Target, a carboxypeptidase family protein: MSKRNTHNALAFLLSFVLGTFIACKPSQGQKQPQGICGTVIFKSGNHMPGPGRPQPKGQPVAREVLIYELTQIGQTQTTDDGFYSKVNTRLIKKVQSDQDGQFCVDLAPGTYSVFVQEEKGLYANLFDSQNHIFPVTVEKNRQSTITFEITYQAVY

Starting minibinder: MEEEYILENMTIEEMLEFLKKNKDVKKVYFKFKNGRRVIYYEGKFEFKGPEDQKEFLKILKKQ

Co-folded model of the target and the binder:
């Protein structure tokens, strides 16, 4: 005559279930920034350094910043001027930079492409060796900080 | 200074070959024959200058 050994397991399981309800963790005490912060800088005029002349810094500007899923150049349509008329990946967030050029946006961990809205279309002037447009990686509980330079009117 | 590594009269193909041969380079300023300029740093290409980046984008799309 075999006996079930489930009686001991049942009592043990009830004890564990009650203990786990104390794990209501306060999430408010762990507000780590997670996302992208940066400064949008517009450069125009002569930006070549010269003898006794420091590198020109450009002007912080208010612009609409657009965060897309990580985007390769082949996933876009471009104008004759090299602006993006269409980005075929998903738009995740829009954020406005302030008059000091500063912005922050909260994002899940992952890698994103950053654009700025200009009159002629979306703009980004940074690419990696895998043809990703302005790639920015967001790590868990960390803020990624960037400088976004708009340079199509600068002379170098 | 490292920021003053400037290679002039380049084609895009010559830039790519230079970077293939010089994997330890941290920052290079490329000046192309058409007057366009690109800064390479940390595995990234940053365009400096006029709106005319479409030729570079076309070549990158072929990659």
């Amino acid at each position: 005559m075999s006996k079930r050994n489930t009686h001991n397991a049942l009592a043990f399981l009830l004890s564990f279930v009650l203990g786990t309800f104390i794990a209501c963790k306060p999430s408010q005490g762990q507000k780590q920034p997670q996302g992208i912060c940066g400064t949008v800088i517009f450069k125009s005029g002569n930006h070549m350094p010269g003898p006794g002349r420091p590198q020109p810094k450009g002007q912080p500007v208010a612009r609409e910043v657009l965060i897309y899923e990580l985007t390769q150049i082949g996933q876009t349509q471009t104008t004759d001027d090299g602006f993006y008329s269409k980005v075929n990946t998903r738009l995740i967030k829009k954020v406005q930079s302030d008059q000091d050029g500063q912005f922050c946006v909260d994002l899940a961990p992952g890698t994103y492409s950053v654009f700025v809205q200009e009159e002629k279309g979306l703009y980004a002037n940074l690419f990696d060796s895998q043809n990703h447009i302005f790639p920015v990686t967001v790590e868990k509980n960390r803020q990624s900080t960037i400088t976004f330079e708009i340079t199509y009117q600068a002379v170098y | 200074m490292e920021e003053e590594y400037i290679l002039e009269n380049m084609t895009i193909e010559e830039m790519l070959e230079f970077l293939k041969k010089n994997k330890d380079v941290k920052k290079v300023y490329f000046k192309f024959k058409n007057g366009r300029r690109v800064i390479y740093y940390e595995g990234k290409f940053e365009f400096k200058g006029p709106e005319d980046q479409k030729e570079f984008l076309k070549i990158l799309k072929k990659q």

All structures and binding outcomes reported here are computed, and none has been measured.

## Candidate 1

The starting design is the first template and receives E51K, L57P and L60A. Binder E51 lies near the like-charged target D81. In helix 2, L57 rests against target I73, G82 and F127, and L60 against I73. Predicted binding is weaker, with no reliable pose. Proline may distort the helix while both leucines are lost.

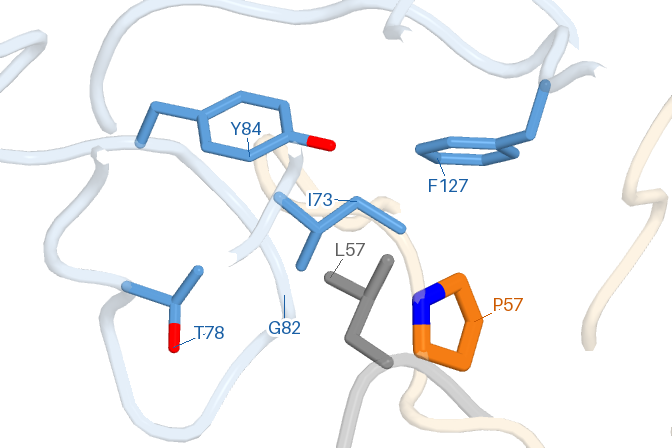
L57P overlaid on the template's pose, with the old side chain gray, the new one orange, and target residues including I73, G82 and F127 blue. These views use one predicted model apiece and draw its polar contacts as dashes; the text follows the consensus of the predictions, so the two can differ.

## Candidate 2

E46K reverses a strand 4 charge that touches target L126 and sits near E149. The candidate underperforms in silico and cannot be placed reliably. The contacts do not explain this, since lysine should relieve repulsion.

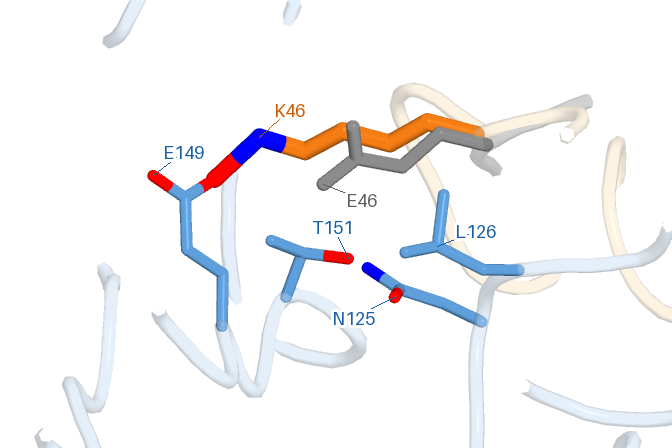
E46K beside target N125, L126, E149 and T151.

## Candidate 3

Q53P replaces a helix 2 glutamine that hydrogen-bonds to the backbone of target G82. Predicted binding is essentially unchanged, and the template stays. Proline meets target F127, perhaps offsetting the lost bond with nonpolar contact.

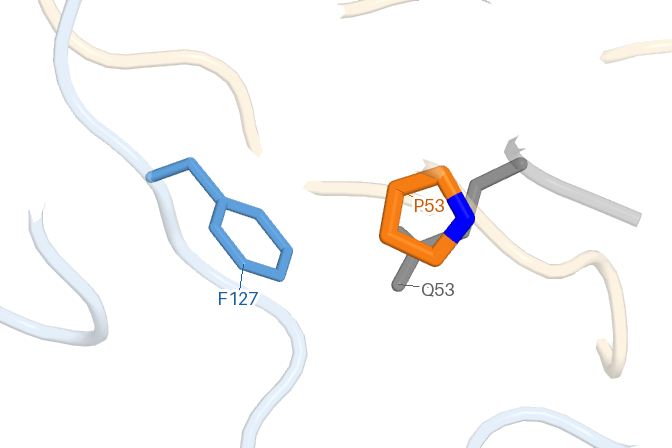
Q53P near target F127, with the old binder overlaid on the new pose.

## Candidate 4

F45I, P50E and L57I come together. Binder F45 pairs its backbone with target F127 and touches D128, P50 grazes target Y152 and A154, and L57 covers the target's I73/F127 patch. The candidate underperforms in silico and has no dependable pose. Isoleucine's branching may suit helix 2 poorly, though no mutation is isolated.

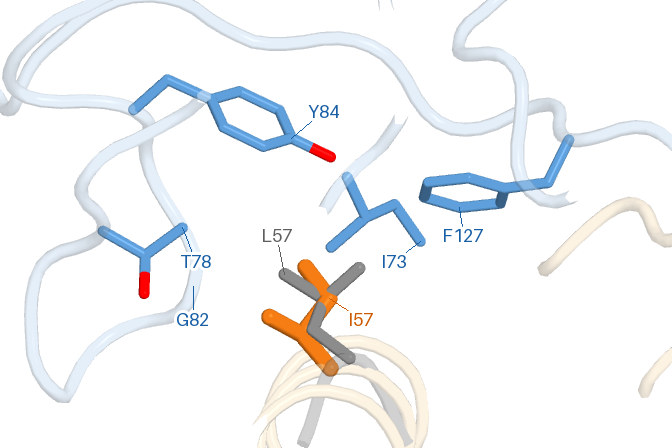
L57I among target I73, T78, G82, Y84 and F127.

## Candidate 5

R37W, G49T and K61N alter residues that contact target M48 and Y156, the T151 backbone, and I73, respectively. Predicted binding weakens. Without a trustworthy pose, the cause remains open.

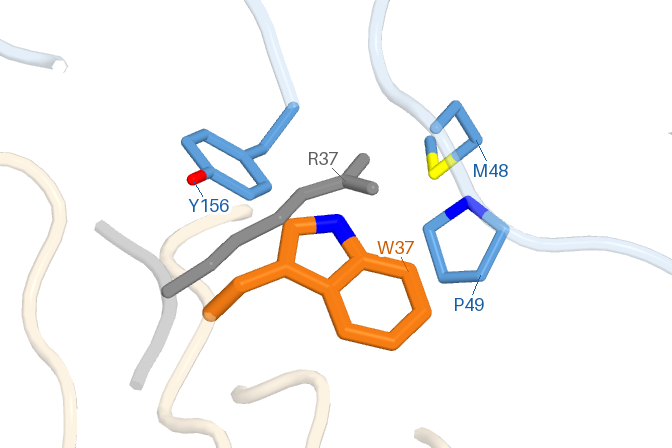
R37W near target M48, P49 and Y156.

## Candidate 6

L16I, away from the interface in helix 1, joins E46K and Q53P, whose original residues lie by target E149 and G82. The candidate outperforms by a wide margin in silico and becomes the template.

The pose shifts. Binder K46 forms a salt bridge with target E149 and lies against N125 and L126, while binder Y29, I39 and K44 gain contacts with target P49, Y156 and P135, respectively. Neither E46K nor Q53P helps alone, so the gain may depend on the combination, with L16I's share unknown.

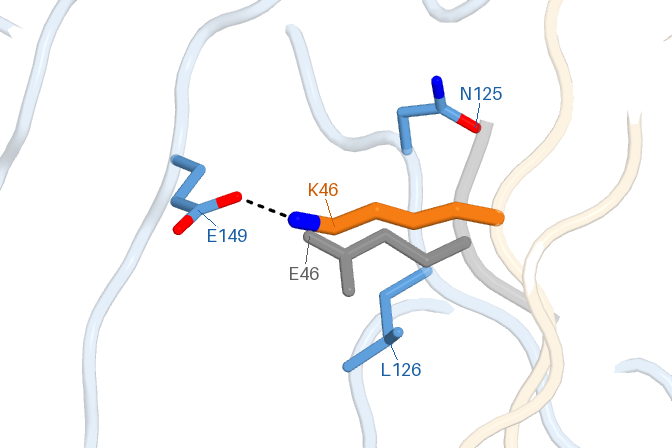
E46K with target N125, L126 and E149.

## Candidate 7

I6E and R37K accompany the reversion I16L. Binder I6 touches target P49, R37 lies against target Y156 and bonds to its backbone, and I16 has no lasting contact. Predicted binding is much weaker, and the pose is unresolved. A charge beside nonpolar target P49 is one plausible cost.

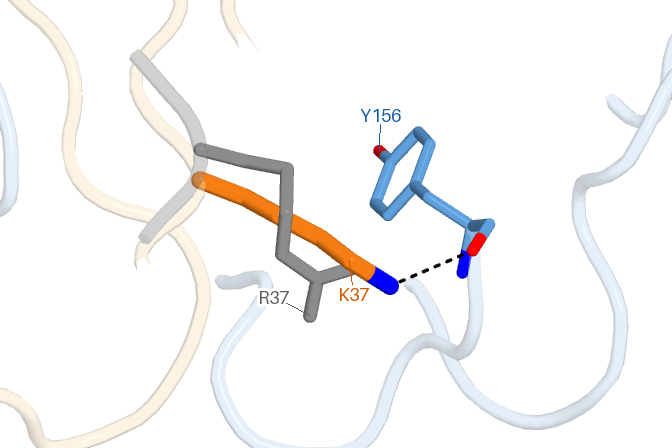
R37K beside target Y156.

## Candidate 8

K48P changes a loop lysine that touches target Y156 and bonds to the backbones of T151, Y152 and A154, while E55K changes a noncontacting helix position. The pair outperforms in silico and is carried forward.

In a shifted pose, P48 retains target Y156 and makes a backbone bond to T151. Binder F47 and D52 gain backbone pairing with target N125 and D80. Proline may stiffen the loop favorably, although E55K could contribute.

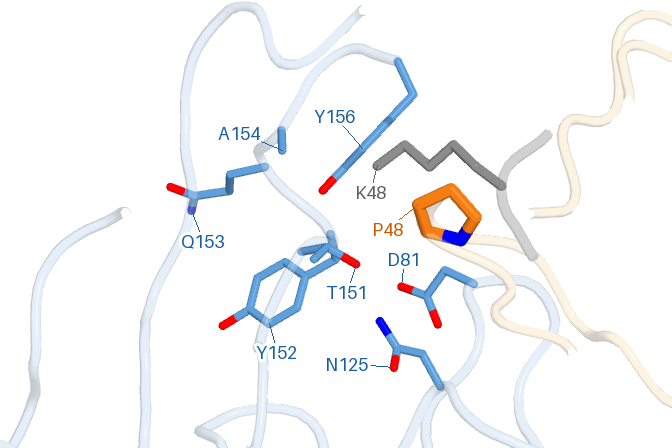
K48P amid target N125, T151, Y152, A154 and Y156.

## Candidate 9

The mutations are K44V, K54L and L57I. Binder K44 touches target L126 and P135, K54 contacts target I73, T78 and the T76 backbone, and L57 rests on target I73 and F127. The candidate underperforms heavily in silico, with no credible pose. Altering two helix 2 contacts together may unseat the helix.

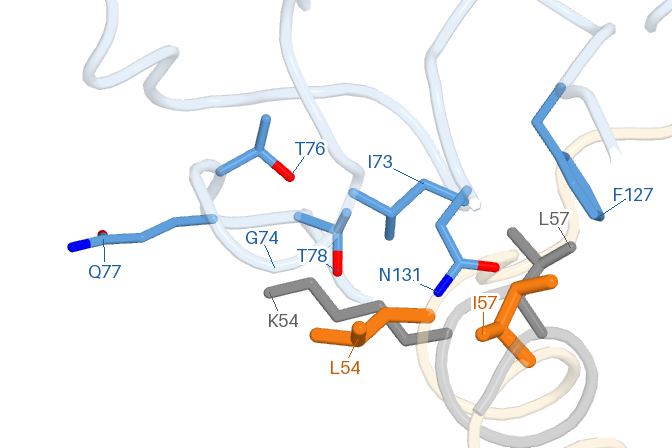
K54L and L57I near target I73, T76, T78, F127 and N131.

## Candidate 10

K44F alone replaces the strand 4 lysine lying on target L126 and P135. Predicted binding is stronger, and the template takes the mutation. Phenylalanine keeps both contacts and adds target D128. Its ring probably covers this largely nonpolar patch better than a flexible, charged chain.

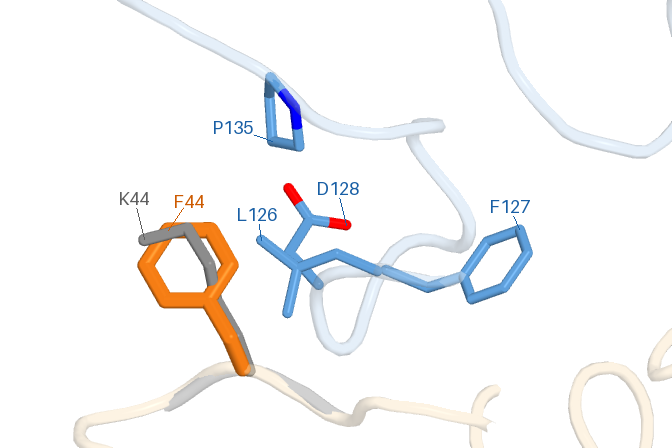
K44F against target L126, F127, D128 and P135.

## Candidate 11

R37V, K46M and K58R replace, respectively, the arginine bonded to target Y156, the salt-bridge partner of target E149, and a lysine skimming target N131. The candidate outperforms in silico, and all three are kept.

V37 still touches target Y156, M46 still lies on target N125 and L126, and binder Y29 gains target M48. Nonpolar contact appears sufficient at 37 and 46, though individual contributions are unresolved.

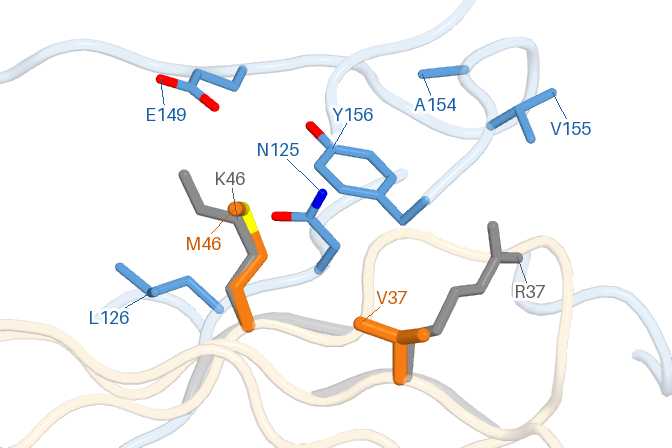
K46M and R37V with target N125, L126, E149 and Y156.

## Candidate 12

P50H and L60Y alter residues with only marginal contacts, and D52Q replaces an aspartate bonded to target T78 and the D80 backbone. Predicted binding is far weaker, and no reliable pose emerges. The changes at 50 and 52 may disrupt the loop leading into helix 2.

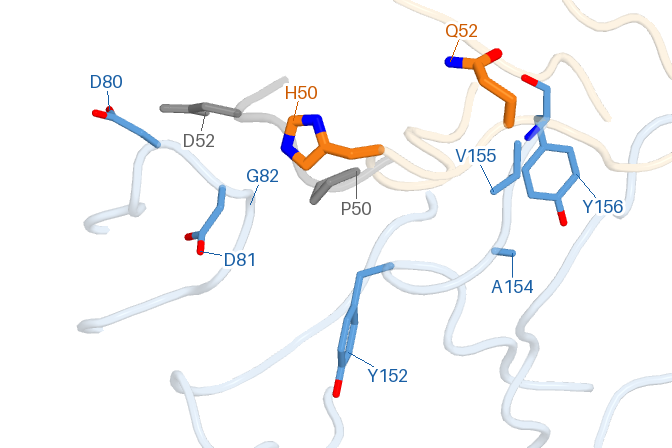
P50H and D52Q overlaid on the template's pose, near target D80, D81, G82 and Y152.

## Candidate 13

E4T changes a residue touching target P49, and F44Y adds a hydroxyl to the ring on target L126, D128 and P135. The candidate ties in silico and is not adopted. T4 only brushes target P49, while Y44 preserves the ring's contacts, suggesting room for the hydroxyl.

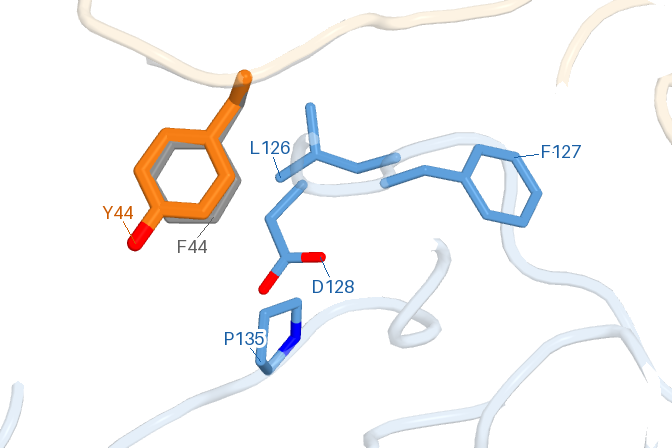
F44Y beside target L126, F127, D128 and P135.

## Candidate 14

F44L, D52S and P53I affect contacts with the target's L126/P135 patch, T78/D80 loop and I73/F127 patch, respectively. Predicted binding holds level, leaving the template in place. L44 keeps its patch, and S52 nearly loses target D80. Binder I53 and K54 now bond to that aspartate through their backbones, possibly compensating.

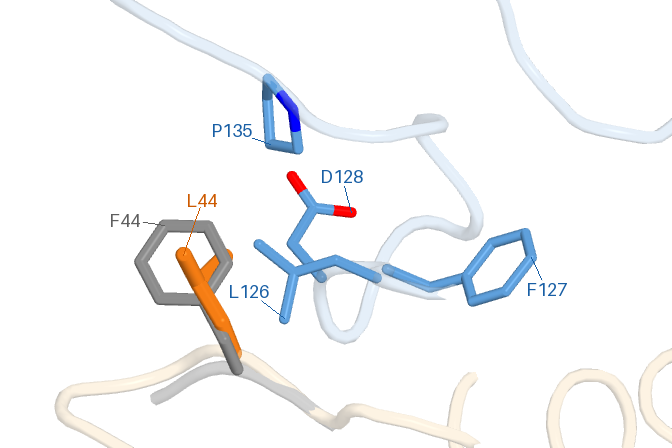
F44L with target L126, F127, D128 and P135.

## Candidate 15

F44L alone replaces the ring on target L126, D128 and P135. It performs about equally in silico, and F44 stays. Leucine reaches the same residues, suggesting that hydrophobic bulk matters more here than aromaticity.

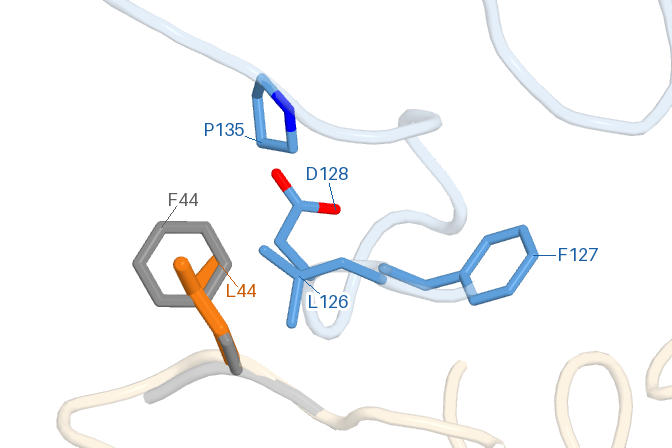
F44L facing target L126, F127, D128 and P135.

## Candidate 16

F44M, F47W and D52G change side chains that contact the target's L126/P135 patch, F127 and T78/D80 loop, respectively. The candidate underperforms sharply in silico.

M44 keeps its contacts, but W47 and G52 retain only backbone pairing, and binder K54 loses target T76 and T78. An oversized ring at 47 or a looser loop at 52 therefore seems the likelier cause.

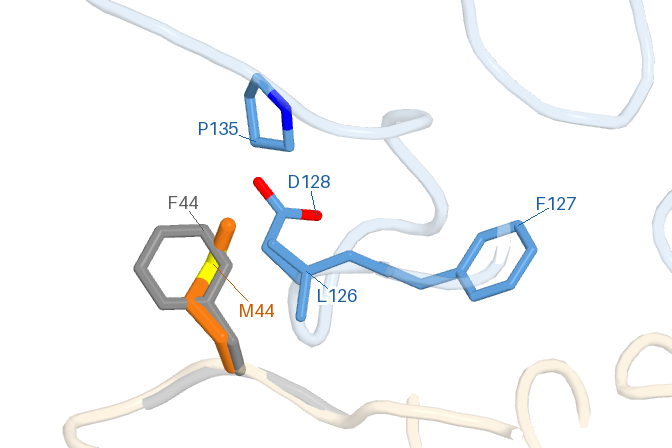
F44M near target L126, F127, D128 and P135.

## Candidate 17

E51F replaces a loop residue at the fringe of target D80, D81 and G82, and K61R one touching target N131. Predicted binding is weaker. R61 keeps its contact, and F51 reaches target G82 and F127 and pairs with the D80 backbone. However, binder D52, E4 and K31 lose target T78, P49 and M48, respectively, which may outweigh those gains.

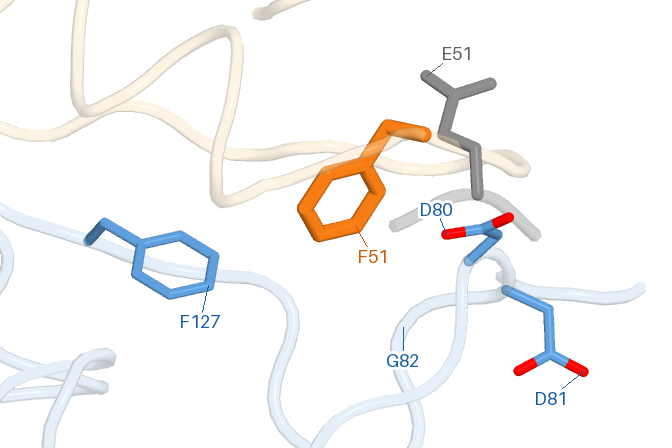
E51F beside target D80, D81, G82 and F127.

## Candidate 18

L57I alone changes the helix 2 leucine on target I73 and F127. It underperforms in silico. Isoleucine touches both residues and target N131, so the contacts offer little explanation. Its lower helix propensity may be responsible, consistent with candidates 4 and 9.

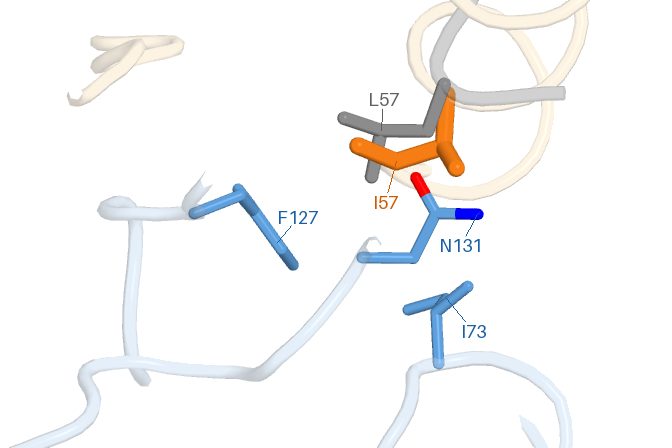
L57I with target I73, F127 and N131.

## Final design and target preferences

The best design is candidate 11, which carries L16I, R37V, K44F, E46M, K48P, Q53P, E55K and K58R. Its predicted binding is far stronger than the starting design's, and its interface is modelled with confidence.

Final sequence: MEEEYILENMTIEEMIEFLKKNKDVKKVYFKFKNGRVVIYYEGFFMFPGPEDPKKFLRILKKQ

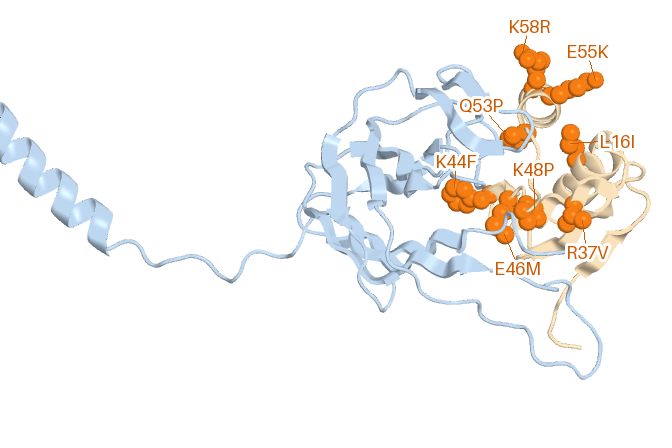
The final complex, with the target pale blue, the binder pale orange, and side chains that differ from the start as orange spheres.

The predictions favor backbone pairing of binder F45 and F47 with target F127 and N125, surrounded by nonpolar contacts. Position 44 suits phenylalanine, tyrosine or leucine over target L126 and P135. Methionine serves at 46 without a salt bridge, and proline fits at 48. Binder I6, Y29, V37 and I39 supply hydrophobic cover for the target's M48, P49 and Y156.

Around helix 2, the models favor leucine at 57 on target I73 and F127, supported by P53 and K54, with a backbone bond to target D80 from position 52 or its neighbors. They disfavor isoleucine at 57. Proline at 57, glutamate at 6, phenylalanine at 51, and tryptophan at 47 with glycine at 52 also look best avoided, although each appears only alongside other mutations.